The starting design was a nanobody of 113 residues, modelled against a mostly helical patch of a DUF2551 domain-containing protein from Archaeoglobales. No binding was measured for these notes; every structure and outcome is a prediction.

Target: MSVKDEGVKGEEVKESADVNPKVTKEIEVRLRKYLDRDKKKVRSALLRILLSGKKYTTDEIYEELKASGVDIKMRGVSAMVGLISARLGIVKMELGNKNRYYLKKEYYDLVRRILEEYMIKAEKNED

Starting design: QVQLQESGGGLVQPGGSLRLSCAASGTISRLGLMGWYRQAPGKERELVASIMSSGSTRYAESVEGRFTISRDNVKNTLYLQMNSLKPEDTAMYYCRDRIFDSWGQGTQVTVSS

Predicted starting complex, target first:
């Protein structure tokens, strides 16, 4: 139930956003600023794609964004993925013929919570 | 990718109750922002109830006090308990995952004597 864990033995409890509160808070601040500047809902759409838990190449992210109705160029996708990886710290990259990107598991709950808040604000008139 | 399947619809008399279920499957580990919507013939689809991952809920005014949205995060299933049903509740009911923008195929609820 609680974190402590357990007290499991030589195994470290998986780091979640809860176990590193200072780092998590910094990421939350950056993520809120990222979404505050979300023109045309492009940034929120990218986060929704990454929340699936799948690993994506930038080509695949581009196709998913187009399928969801986002008007963006491939160069814009590459720039956004690079920014999220370098500045927000919520994405991992897996090396391969084409690199694949995915959301760090420890930030799933944080990203989902904040994204939900922004989606509700954006949809004040949908009810 | 999330796939949604509704069940529990049917024919019921006014004043009756039904419980709708929406089973989520795919790559999701648990449900996020979910909602129930309904569409009567010739009308636009409308929000009936929604629930956030925090557990916070919202209801359309026409169903508040009669309908309850809930979920089971272990089974990844969303529920809509519908009490005191009225003929105007007759509609196709849809489950929606707002994070992944996924819809189920719908389940029919018909309230008539």

Numbering runs sequentially along each chain, with no antibody scheme. All three binding loops met the target. Binder L33 (CDR1) and M52 (CDR2) rested on target E116 and I120, and the L33 backbone and S53 hydrogen-bonded to E116. In CDR3, R98 lay against target M119 and formed a salt bridge with E123, I99 covered L115, and F100 covered L51 and S52. Each step edited the current lead, initially this design, and was compared with it.

The first step, D to I at position 101, was predicted to hurt binding. Binder D101, in CDR3, had no steady target contact, yet the variant could not be placed reliably. The contacts do not explain why.

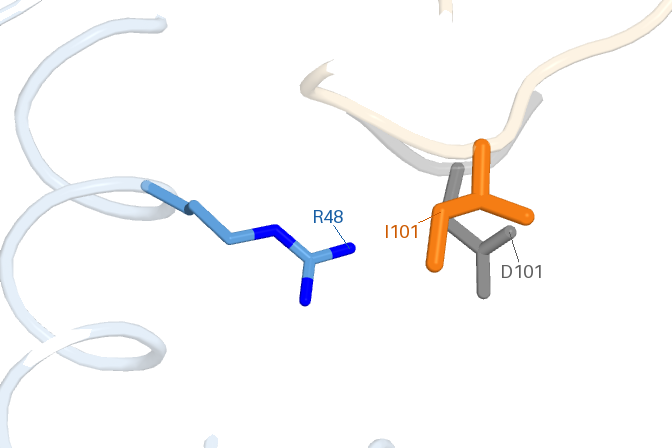
D to I at position 101 near target R48, with the old side chain gray, the new one orange and target residues blue. In every panel, a dashed line is a polar contact in that particular model; the text counts only contacts that most of the models share.

Following L to P at position 31, S to E at 53 and R to H at 98, the target was expected to be bound less well. No dependable pose emerged. Binder L31 had only grazed target R112, but E53 would bring a negative charge near E116, and H98 would probably forfeit the salt bridge to E123.

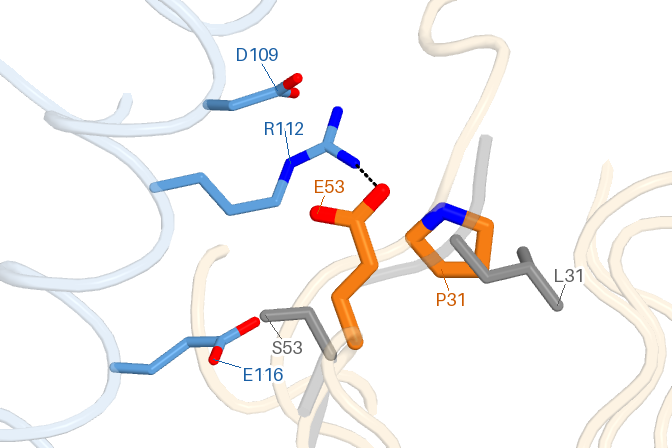
S to E at position 53 and L to P at 31, with target D109, R112 and E116.

The variant with L to F at position 33, R to P at 96 and R to H at 98 was predicted to bind less strongly. Its placement was again uncertain. Binder R96 had no steady contact, though proline could distort the base of CDR3. The other edits disturbed contacts with target E116, I120 and E123, so no single cause can be assigned.

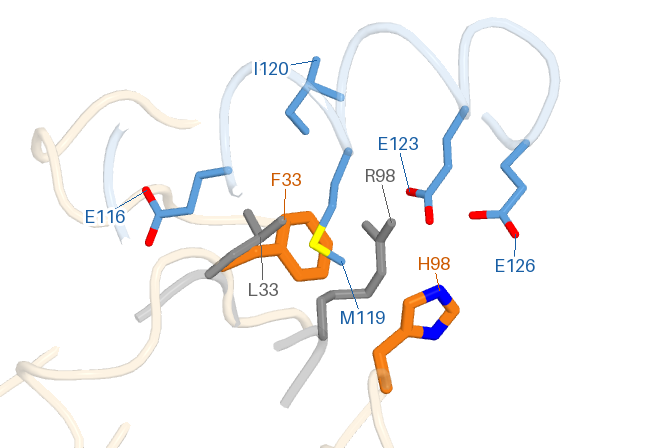
L to F at position 33 and R to H at 98, laid onto the earlier pose, with target E116, M119, I120 and E123.

Relative to the current lead, I to Q at position 28, G to Y at 32 and M to A at 52 greatly strengthened the modelled association. Binder I28 had made no steady contact, whereas Q28 hydrogen-bonded to the target's L51 backbone, lay against Y108 and bonded to R112 through its own backbone. G32 had just brushed the target; Y32 hydrogen-bonded to D109 and spread over R112, R113 and E116. A52 gave up most of methionine's contact. The added CDR1 contacts probably drove the gain, and this variant became the current lead.

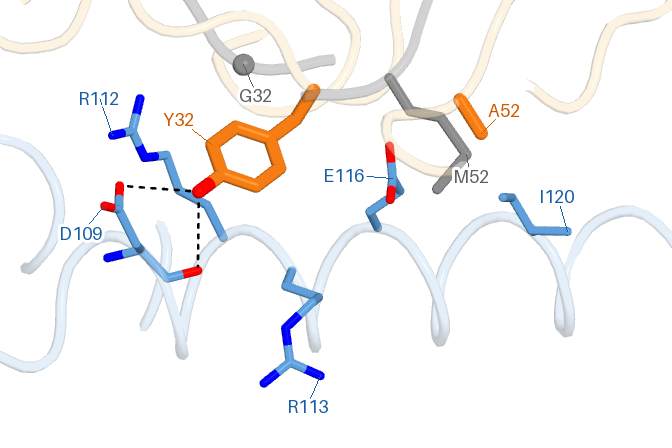
G to Y at position 32 and M to A at 52, with target D109, R112, R113, E116 and I120.

Predicted affinity following S to K at position 53, R to K at 58 and F to L at 100 turned out higher. Binder K53 kept the backbone bond to target E116 and traded serine's side-chain bond for a salt bridge with E11. K58 remained peripheral, and L100 covered target L51 and R112 as phenylalanine had. Their shares of the gain could not be separated, and all three were carried forward.

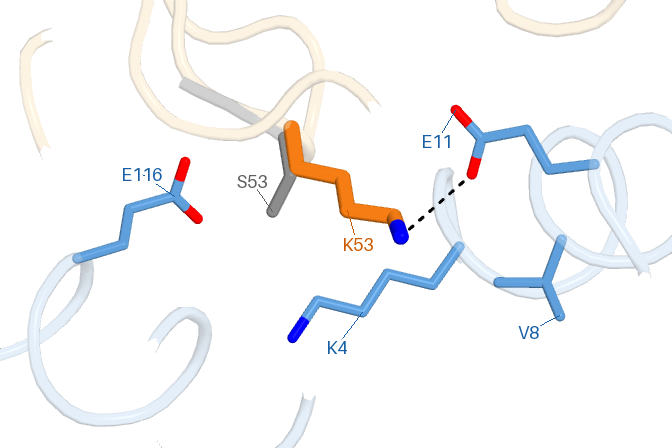
S to K at position 53, with the old binder laid onto the new pose beside target E11 and E116.

In a word, the prediction for Y to I at position 32 was worse, and by a wide margin. Tyrosine had bonded to target D109 and lain across R112 and R113; with isoleucine, no reliable pose remained. A short, branched hydrocarbon offers neither a flat ring for arginines nor a hydrogen-bond donor, which may explain the loss.

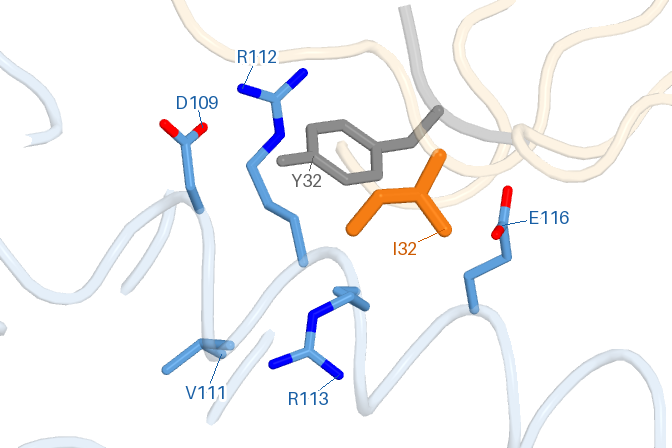
Y to I at position 32, laid onto the earlier pose, with target D109, R112, R113 and E116.

The change of L to Q at position 100 was predicted to hurt binding badly. Binder L100 had nestled against target L51 and R112, and the variant had no convincing placement. Since phenylalanine had also fitted here, the site appears to favor a nonpolar side chain.

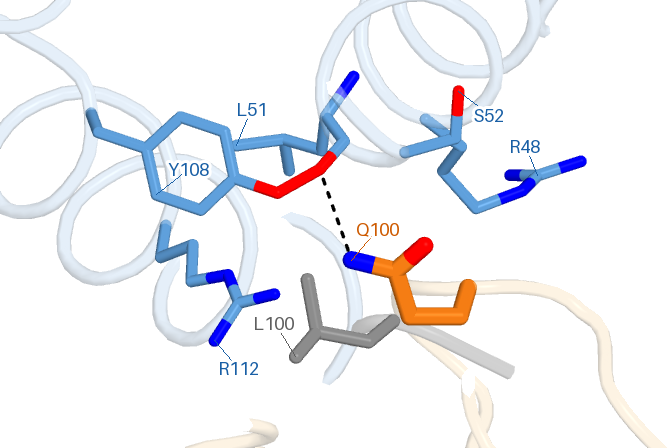
L to Q at position 100, with target L51, Y108 and R112.

Following K to N at position 53, the target was expected to be bound about as well as before. The salt bridge to target E11 disappeared while the backbone bond to E116 stayed, suggesting that the bridge contributed little. The current lead kept K53.

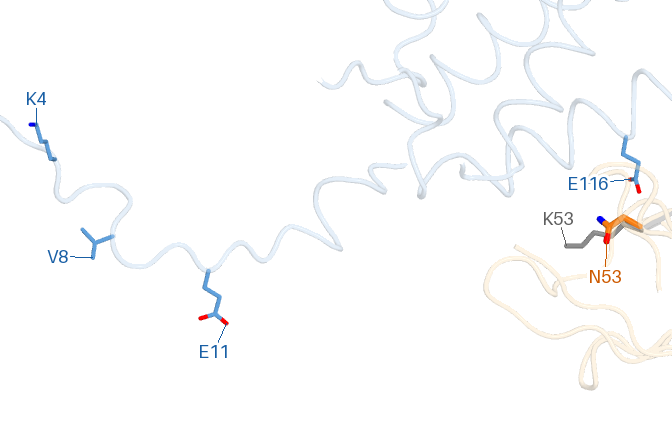
K to N at position 53, with target E11 and E116.

The variant with Q to I at position 28, Y to G at 32 and K to S at 53 was predicted to bind far less strongly. These reversions removed hydrogen bonds to target L51 and D109 and most contact at position 32. The pose shifted, and binder R30 and L33 lost their backbone bonds to R112 and E116. Because lysine at 53 had seemed dispensable, the CDR1 edits were the likelier cause.

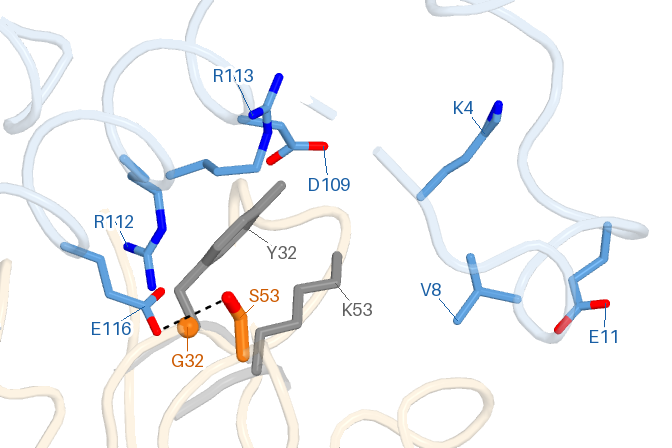
Y to G at position 32 and K to S at 53, with target E11, D109, R112, R113 and E116.

Relative to the current lead, Y to W at position 32, L to F at 33 and K to Q at 53 greatly weakened the modelled association. Binder W32 still covered target D109, R112 and R113 but made no hydrogen bond. F33 added contact with I120 while losing the backbone bond to E116, and Q53 lacked the E11 bridge. Binder Q28 and R30 also lost one hydrogen bond each. The bulkier rings may have pushed CDR1 out of alignment.

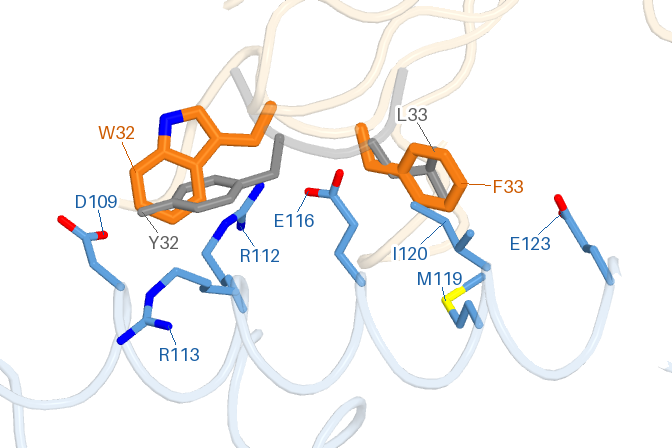
Y to W at position 32 and L to F at 33, with target D109, R112, R113, E116, M119 and I120.

Predicted affinity following Y to H at position 32 turned out lower. Histidine touched and hydrogen-bonded to target R112 but gave up D109 and R113. Its smaller ring apparently did only part of tyrosine's job.

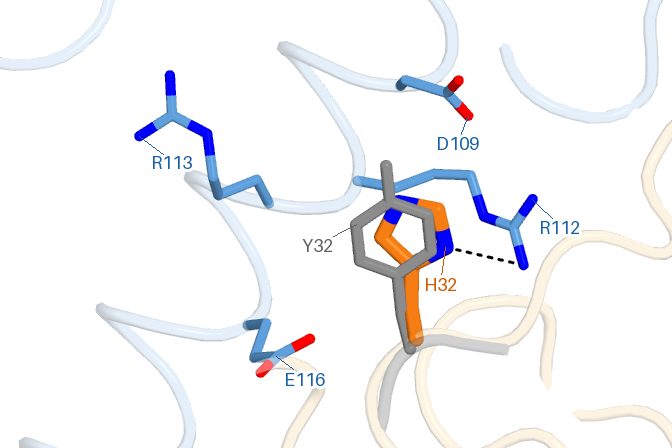
Y to H at position 32, with target D109, R112 and R113.

Summed up, R to N at position 30, Y to G at 32 and A to M at 52 were predicted to be much worse. No trustworthy pose was found. Binder R30 had formed a salt bridge with target D109, and A52 had hardly met the target. Losing the tyrosine was a plausible cause, but this step could not separate the edits.

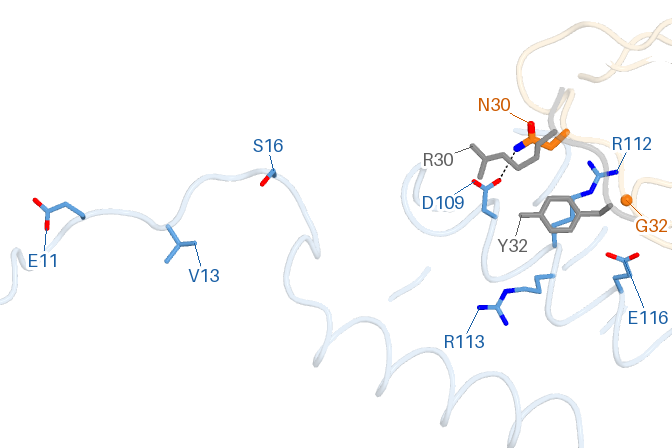
R to N at position 30 and Y to G at 32, with target D109, R112 and R113.

Changing Q to P at position 28, Y to I at 32 and L to F at 33 was predicted to hurt binding severely. The variant could not be positioned with confidence. Isoleucine at 32 had already done that alone, and proline additionally lacks the amide with which binder Q28 could bond to target L51.

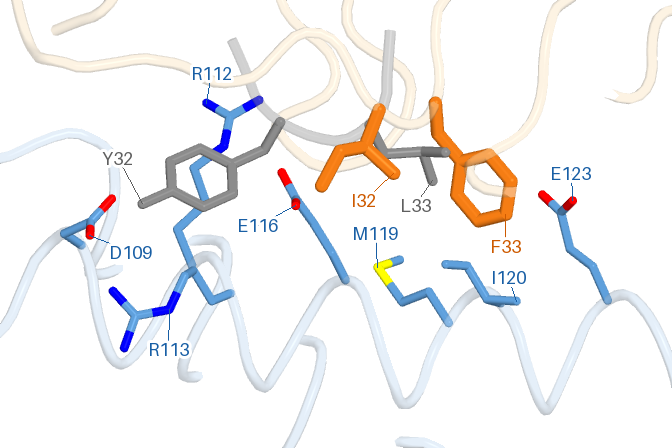
L to F at position 33 and Y to I at 32, with target D109, R112, R113, E116 and M119.

Following R to N at position 30 alone, the target was expected to be bound better. Binder N30 replaced the D109 salt bridge with hydrogen bonds to both target D109 and R112, keeping its backbone bond to R112. Binder Q28 gained a bond to R112 and framework Q1 settled against target S52, although binder D97 lost its salt bridge with R112. A neutral amide can donate and accept hydrogen bonds, which probably suits these oppositely charged neighbors. This variant became the current lead.

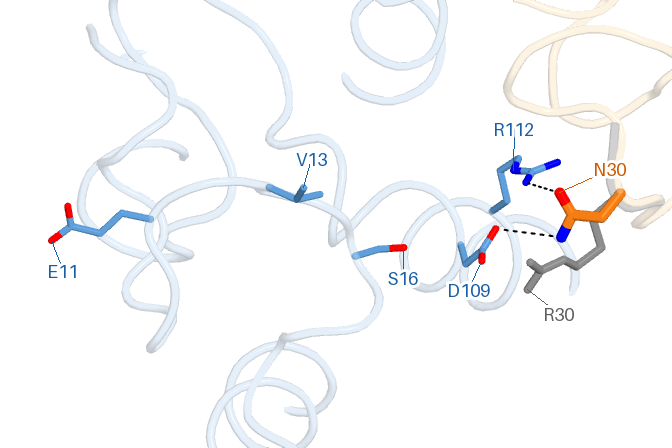
R to N at position 30, with target D109 and R112.

The variant with L to R at position 33 was predicted to bind much less strongly. Leucine had rested on target E116 and M119, and arginine left no dependable pose. Despite the nearby glutamate, this spot seems to suit a compact nonpolar group.

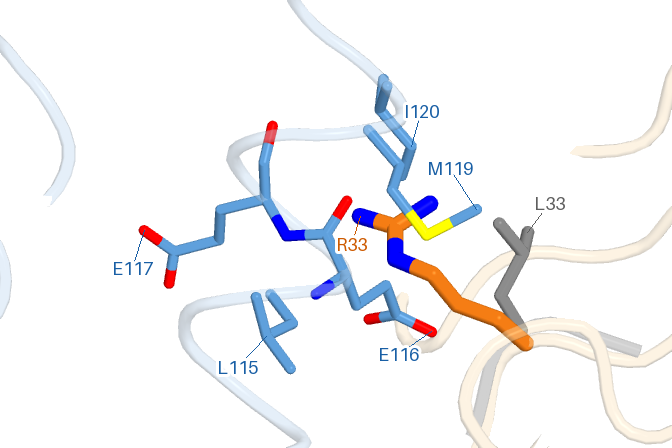
L to R at position 33, laid onto the earlier pose, with target L115, E116 and M119.

Relative to the current lead, R to Y at position 98 sharply weakened the modelled association. Binder R98 had paired with target E123; uncharged tyrosine could not, and placement became uncertain. The earlier histidine variants were consistent with a need for positive charge here.

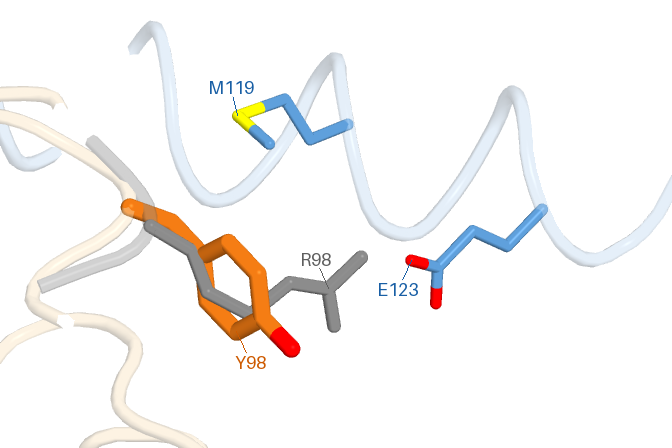
R to Y at position 98, laid onto the earlier pose, with target M119 and E123.

Predicted affinity following Q to V at position 28, K to S at 53 and K to R at 58 turned out lower. Binder V28 merely skimmed target R112, losing glutamine's hydrogen bonds and its contact with Y108, while binder Q1 and N30 also lost bonds. New bonds from binder S53 to E116, R58 to E123 and S29 to D109 did not compensate, which points to position 28 without isolating it.

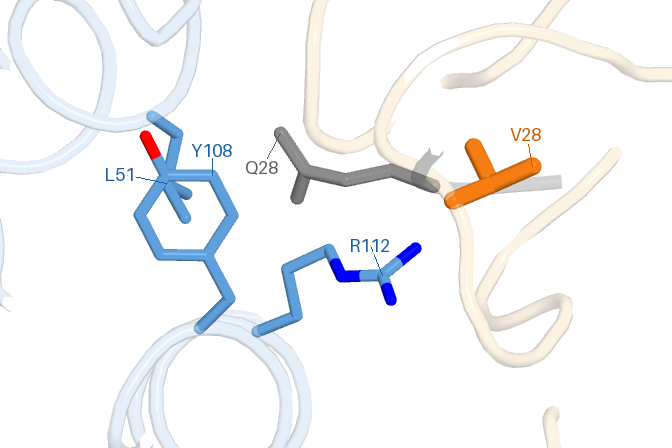
Q to V at position 28, with target L51, Y108 and R112.

In a word, the prediction for Y to H at position 32, now alongside N30, was worse. Histidine bonded to target R112 and touched R113 but lost the bond to the D109 backbone and the contact with E116. Binder D97 regained its bridge to R112, while Q28 lost a bond there. Tyrosine's longer reach again appeared to matter.

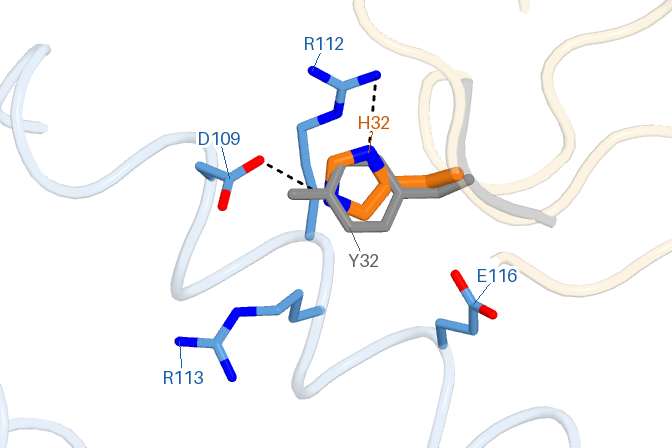
Y to H at position 32, with target D109, R112, R113 and E116.

The best design overall carried Q28, N30, Y32, A52, K53, K58 and L100. It was predicted to bind far better than the start, with moderate confidence in its interface.

Final design: QVQLQESGGGLVQPGGSLRLSCAASGTQSNLYLMGWYRQAPGKERELVASIAKSGSTKYAESVEGRFTISRDNVKNTLYLQMNSLKPEDTAMYYCRDRILDSWGQGTQVTVSS

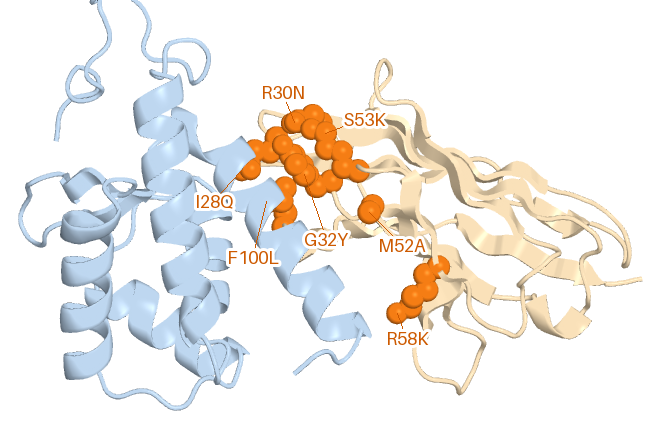
The final complex, with the target pale blue, the binder pale orange and side chains that differ from the start as orange spheres.

The predictions favor a binder that surrounds target R112 and follows its helix from D109 to E123. In CDR1, they favor amides at positions 28 and 30 for hydrogen bonds to target L51, D109 and R112, and a tyrosine at 32 that reaches D109 while covering the arginines. They favor leucine at 33 against E116 and M119, arginine at 98 for E123, and nonpolar side chains at 99 and 100 against L115 and L51. Position 53 appears more tolerant, with its backbone bonding to E116. The predictions argue against replacing Y32, placing arginine at 33 or glutamine at 100, removing the charge at 98, or putting isoleucine at 101.